Design review of a minibinder against ribosomal protein eL13

The target was large ribosomal subunit protein eL13 from the TACK group.

Target sequence: MEPPKAIVKKPRLVKLGPVDPGVRRGRGFSLGELAEAGLDAKKARKLGLHVDTRRRTVHPWNVEALKKYIERLREAGVEV

Starting binder sequence: SSWKREIINEAEDYFEAETYDAEASESPKARRLDRKYYRKMRREVRKIAKKAKDESEREEVEQKLYEVAYEYIQKFKEAVKNQ

Co-folded model of the target and the binder:
Amino acid sequence: MEPPKAIVKKPRLVKLGPVDPGVRRGRGFSLGELAEAGLDAKKARKLGLHVDTRRRTVHPWNVEALKKYIERLREAGVEV
Amino acid sequence: SSWKREIINEAEDYFEAETYDAEASESPKARRLDRKYYRKMRREVRKIAKKAKDESEREEVEQKLYEVAYEYIQKFKEAVKNQ
């Protein structure tokens, strides 16, 4: 089962014009994102998740991806 | 204060989004430059956010923080390219 990758949003910087900056794969999930999914860094790494202790944002799409992954692991009989 | 923390965190996320490259991040030199410019950017964005008076300034301050992050992102990319 493939673990999710953290997605980091680029903000719109108005002075660069109308082009939407999009999103990008980040280094890992923030501690806040992990906490909202019921994980700490140690447990997250044991489950194959990448952790980025430098990021402090909590994005709902990352929390949702973590929760879905945890659910799929539990359905497969993995202890979470 | 929580809105100031939010926009500081978004500026840091911006830096992270533009400076992380899974293939390049294995270079010790690139990692050192990443840390150097991250710390400088973080220091400056926190100074700017601290000066804001109230939440009515949020949109203007956000853009200033993103501009600072953008400048440090470009400095990082240029430093990596020249190395």
């Amino acid at each position: 089962m493939e673990p999710p990758k953290a997605i980091v949003k680029k903000p719109r910087l108005v002075k660069l014009g109308p082009v939407d900056p999009g999103v990008r794969r980040g280094r890992g999930f923030s501690l806040g994102e992990l906490a909202e999914a019921g994980l700490d860094a140690k447990k997250a790494r044991k489950l194959g998740l990448h952790v980025d202790t430098r990021r402090r944002t909590v994005h709902p799409w990352n929390v949702e991806a973590l929760k879905k992954y945890i659910e799929r692991l539990r359905e497969a009989g993995v202890e979470v | 204060s929580s809105w100031k923390r939010e926009i500081i965190n978004e500026a840091e996320d911006y830096f992270e989004a533009e400076t992380y490259d899974a293939e390049a991040s294995e270079s010790p030199k690139a990692r050192r430059l990443d840390r150097k410019y991250y710390r400088k950017m973080r220091r400056e964005v926190r100074k700017i956010a601290k000066k804001a008076k109230d939440e009515s300034e949020r949109e203007e301050v956000e853009q200033k923080l993103y501009e600072v992050a953008y400048e440090y992102i470009q400095k990082f990319k240029e430093a990596v390219k020249n190395q």

Every structure and every effect on binding described here came from a computational prediction, and none was measured.

The first mutant, Phe15Trp in the binder's first helix, gave a predicted gain in binding and became the current lead. Both rings only grazed target Arg54, so direct contact did not explain the gain. Nearby, binder Asp13 acquired a hydrogen bond to the backbone of target Lys9, and binder Ala17 settled against target Arg24, suggesting an indirect effect.

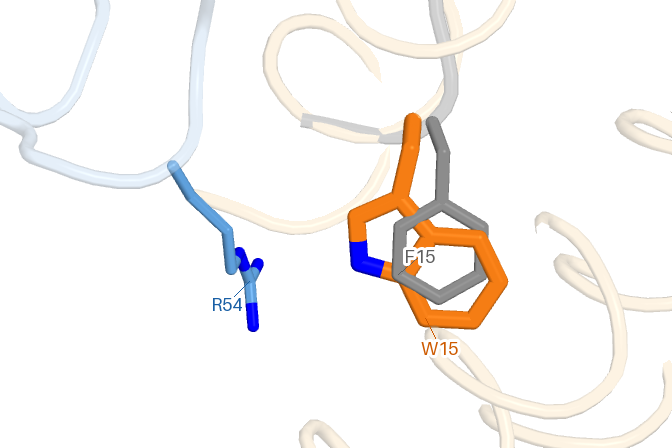
Phe15Trp beside target Arg54, with the old side chain gray, the new one orange and the target blue. In every panel, a dashed line is a polar contact in that particular model; a bond that most other predictions lack is treated as absent in the text.

Asp13Gln, in the same helix, caused a large predicted loss. The aspartate had hydrogen-bonded to target Thr57, His59 and the Lys9 backbone, whereas with glutamine the binder could not be placed reliably. A short, charged carboxylate probably fitted this polar site better than a longer, neutral amide.

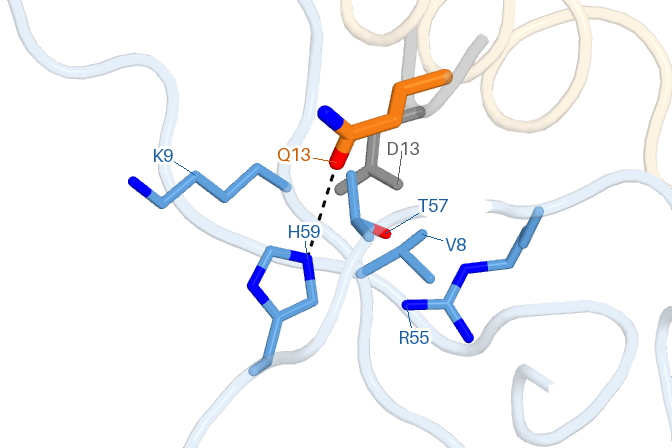
Asp13Gln with target Lys9, Arg55, Thr57 and His59.

Pairing Glu16Asn in the first helix with Tyr38Arg in the second led to a predicted loss. Position 16 traded a salt bridge with target Arg27 for hydrogen bonds to target Arg54, and the binder shifted. Arg38 brought a positive charge near that same Arg54, where tyrosine had packed. Either edit could have been responsible.

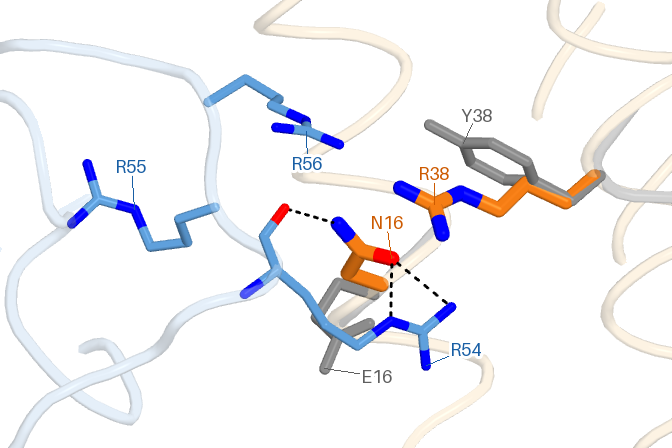
Glu16Asn and Tyr38Arg near target Arg54, Arg55 and Arg56, with the old binder overlaid on the new pose.

A large predicted loss followed Glu67Ile in the third helix. Glutamate had rested against target Lys15 and formed a salt bridge with it, which isoleucine cannot do. The mutant had no dependable binding geometry, suggesting that the charge pair helped hold this helix in place.

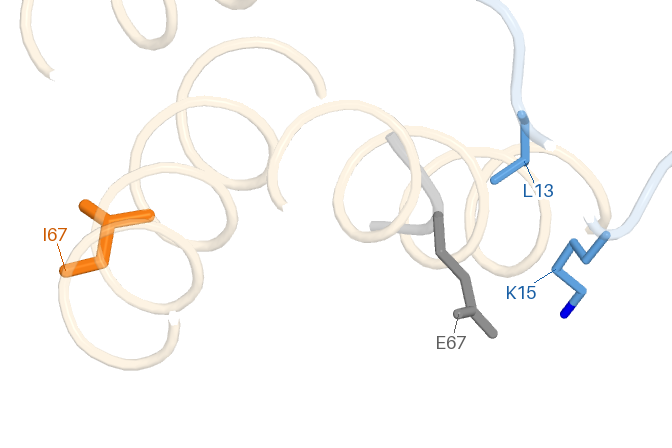
Glu67Ile overlaid on the earlier pose, beside target Leu13 and Lys15.

Glu16Ser with Tyr38Phe produced a predicted gain, and both edits entered the current lead. Glu16 had paired with target Arg27 but lay close to the negative target Asp52. Serine instead hydrogen-bonded to Asp52 and the Arg27 backbone, while Phe38 preserved the packing on target Arg54. Relief of charge repulsion was a plausible cause, although neither edit was tested alone.

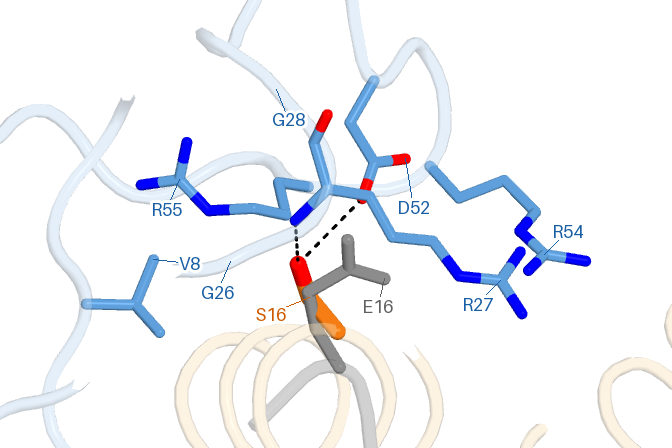
Glu16Ser among target Arg27, Asp52, Arg54 and Arg55.

Tyr70Asp, in the third helix, left predicted binding essentially unchanged and was not kept. Tyrosine had covered target Leu13 and Leu16, while aspartate reached only Leu13. Binder Tyr66 also came into contact with that leucine, perhaps compensating.

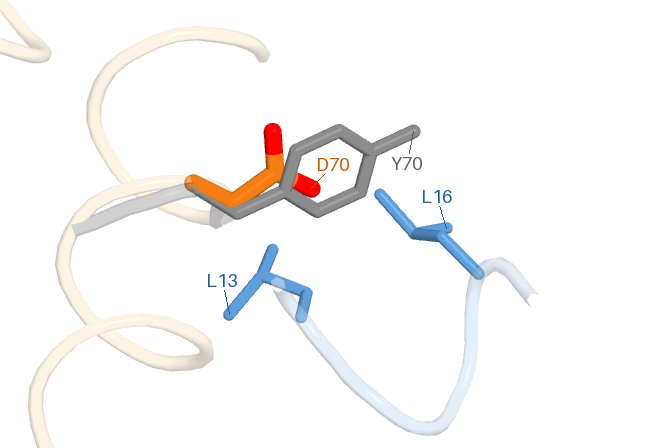
Tyr70Asp beside target Leu13 and Leu16.

The first-helix edits Ser16Gln and Tyr20Thr together brought a large predicted loss. Glutamine hydrogen-bonded to target Arg27 but gave up serine's bonds to that residue's backbone and to target Asp52. Threonine made little contact, where tyrosine had lain along target Arg25 and Gly26. Both changes may have loosened the hold on this stretch.

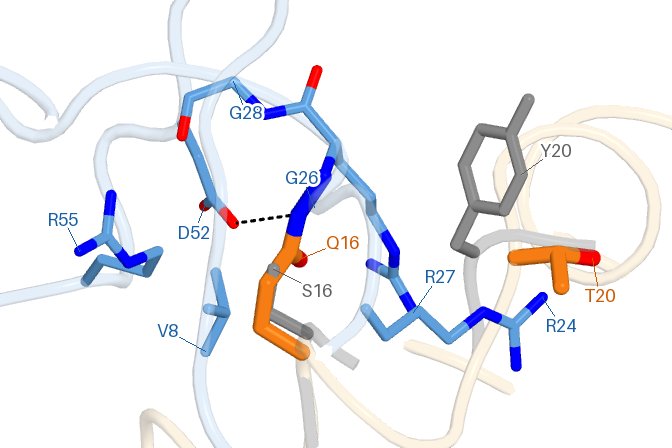
Ser16Gln and Tyr20Thr with target Arg24, Gly26, Arg27 and Asp52.

For Trp15Tyr with Tyr70Glu, the result was a large predicted loss. Position 15 remained at the fringe of the interface, and Glu70 made no lasting contact in place of tyrosine's packing on target Leu13 and Leu16. Since aspartate had been tolerated at 70, removal of that ring alone seemed an insufficient explanation.

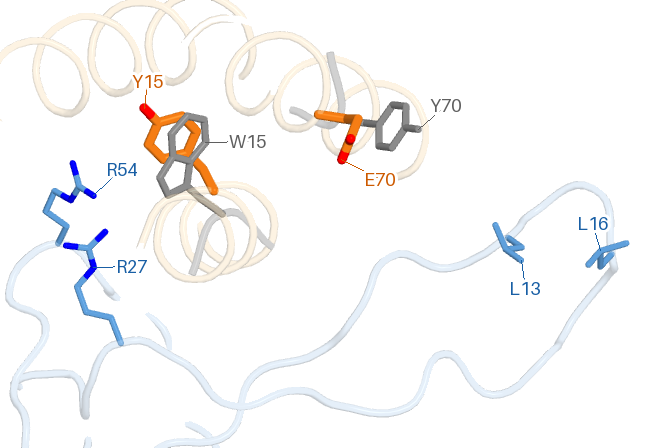
Tyr70Glu and Trp15Tyr with target Leu13, Leu16, Arg27 and Arg54.

Asn9Lys, in the first helix, made no appreciable difference to predicted binding, so the current lead kept asparagine. Both side chains leaned on target Arg56, and the contact apparently tolerated an added positive charge.

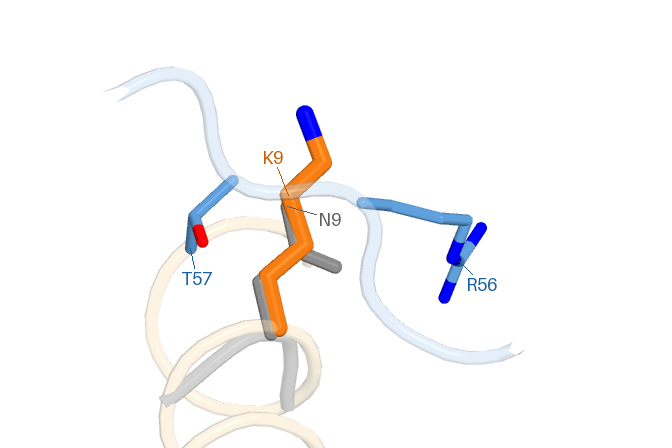
Asn9Lys near target Arg56 and Thr57.

Shortening two acidic side chains, through Glu18Asp in the first helix and Glu67Asp in the third, resulted in a predicted loss. Asp18 kept the salt bridge to target Lys10 and added one to target Arg24. Asp67, however, scarcely reached target Leu13 and Lys15, where glutamate had packed. Lost reach at 67 was the likelier cause, though it was not isolated.

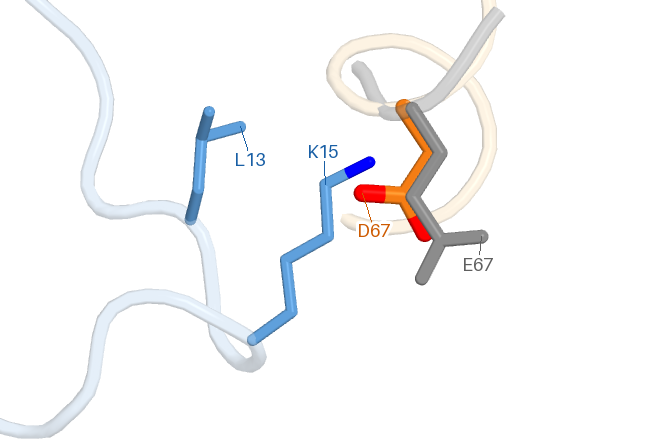
Glu67Asp beside target Leu13 and Lys15.

Phe38Glu incurred a large predicted loss. Glutamate still lay against target Arg54 and even formed a salt bridge with it, so its contacts did not readily explain the result. A flat aromatic face may have suited this arginine better than a flexible, charged chain.

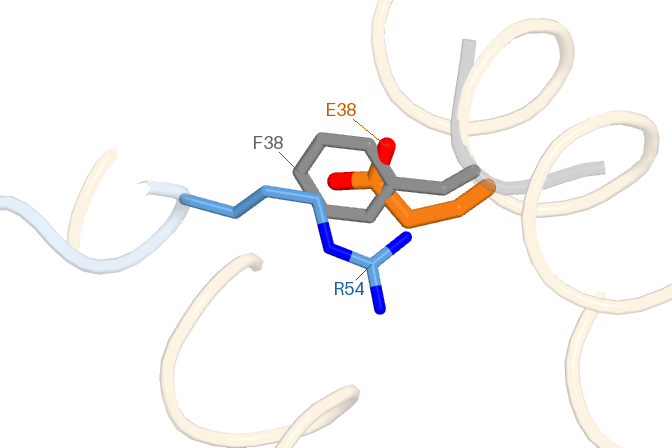
Phe38Glu beside target Arg54.

With Glu10Phe and Glu12Arg in the first helix came a predicted gain, and this mutant became the current lead. Phe10 packed against target Thr57, which glutamate had only brushed. Position 12 gave up a salt bridge and a backbone hydrogen bond with target Arg56, instead lying along that residue and bonding to the backbone of target Arg54. The new contacts presumably outweighed the repulsion between arginines, but each edit's share was unresolved.

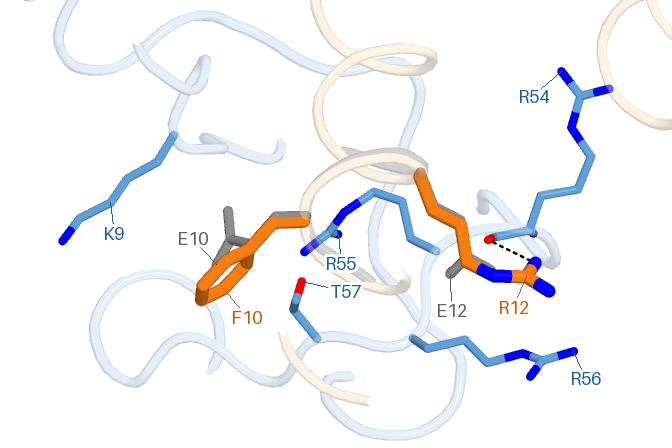
Glu12Arg and Glu10Phe with target Arg54, Arg56 and Thr57.

The charge reversal Glu67Lys gave a predicted loss. It replaced the salt bridge to target Lys15 with two neighboring positive charges. Like the isoleucine and aspartate mutants, it was consistent with a need for both negative charge and reach here.

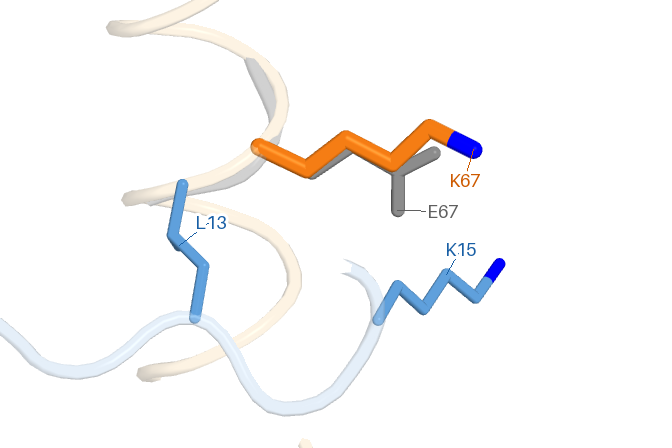
Glu67Lys beside target Leu13 and Lys15.

Ser16Arg showed a large predicted loss. Serine had hydrogen-bonded to target Asp52 and the Arg27 backbone, while the mutant yielded no trustworthy pose. A long, positive side chain was probably hard to accommodate among the target's arginines.

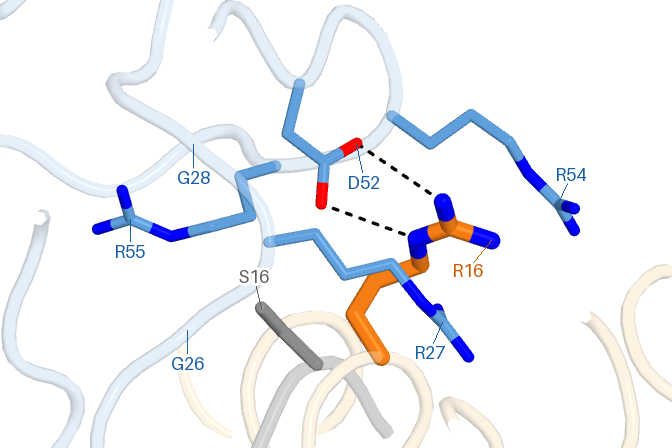
Ser16Arg among target Arg27, Asp52, Arg54 and Arg55.

Combining Phe10Tyr with Asp34Glu, in the second helix, ended in a predicted loss. Tyr10 still touched target Thr57, and Glu34 retained the salt bridges to target Arg27 and Arg54 while adding packing against both. The contacts offered no clear reason for the loss.

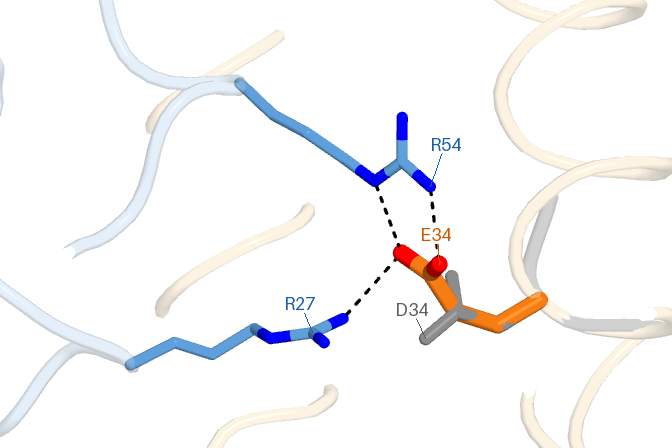
Asp34Glu with target Arg27 and Arg54.

Restoring two starting residues, through Arg12Glu and Trp15Phe, caused a large predicted loss. Glu12 lacked arginine's bond to the target Arg54 backbone and hardly met target Arg56, while position 15 stayed peripheral. Binder Ser16 also lost its bond to the target Arg27 backbone. This supported keeping Arg12 and Trp15 without separating their contributions.

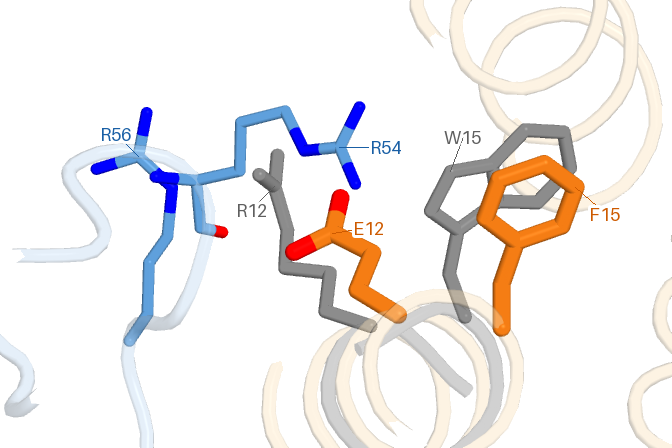
Arg12Glu and Trp15Phe near target Arg54 and Arg56.

The best design overall carried Glu10Phe, Glu12Arg, Phe15Trp, Glu16Ser and Tyr38Phe. It showed a large predicted gain over the start, with a confidently modelled interface.

Final binder sequence: SSWKREIINFARDYWSAETYDAEASESPKARRLDRKYFRKMRREVRKIAKKAKDESEREEVEQKLYEVAYEYIQKFKEAVKNQ

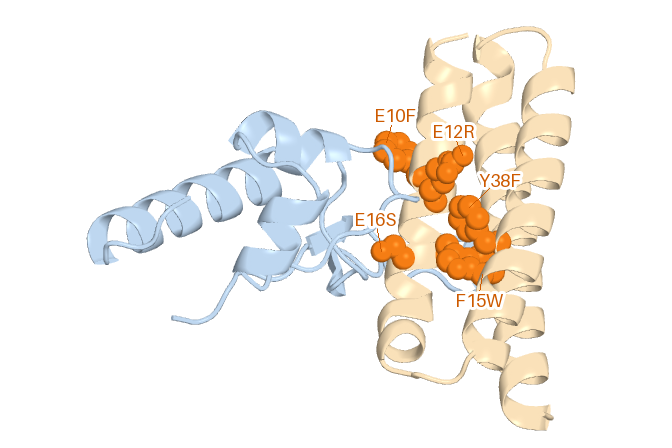
The final complex, with the target pale blue, the binder pale orange and side chains that differ from the start as orange spheres.

Against this arginine- and lysine-rich surface, the predictions favored acids at particular binder positions. The clearest were Asp13, facing target Arg55, Thr57 and His59, and Glu67, reaching target Lys15. They also favored an aromatic ring at 38 against target Arg54 and tryptophan at 15, despite its scant contact. Support for a small hydrogen-bonding serine at 16, near target Asp52, came mostly from paired edits. Support for binder Phe10 on target Thr57, binder Arg12 at the target Arg54 backbone, binder Tyr20 along target Arg25 to Arg27, and binder Asp34 bridging target Arg27 and Arg54 came entirely from pairs.

Binder positions 9 and 70 tolerated lysine and aspartate, respectively. The predictions disfavored glutamine at 13, arginine at 16 and every replacement tried for Glu67. They also disfavored trading the ring at 38 for a charged side chain, even one that added a salt bridge.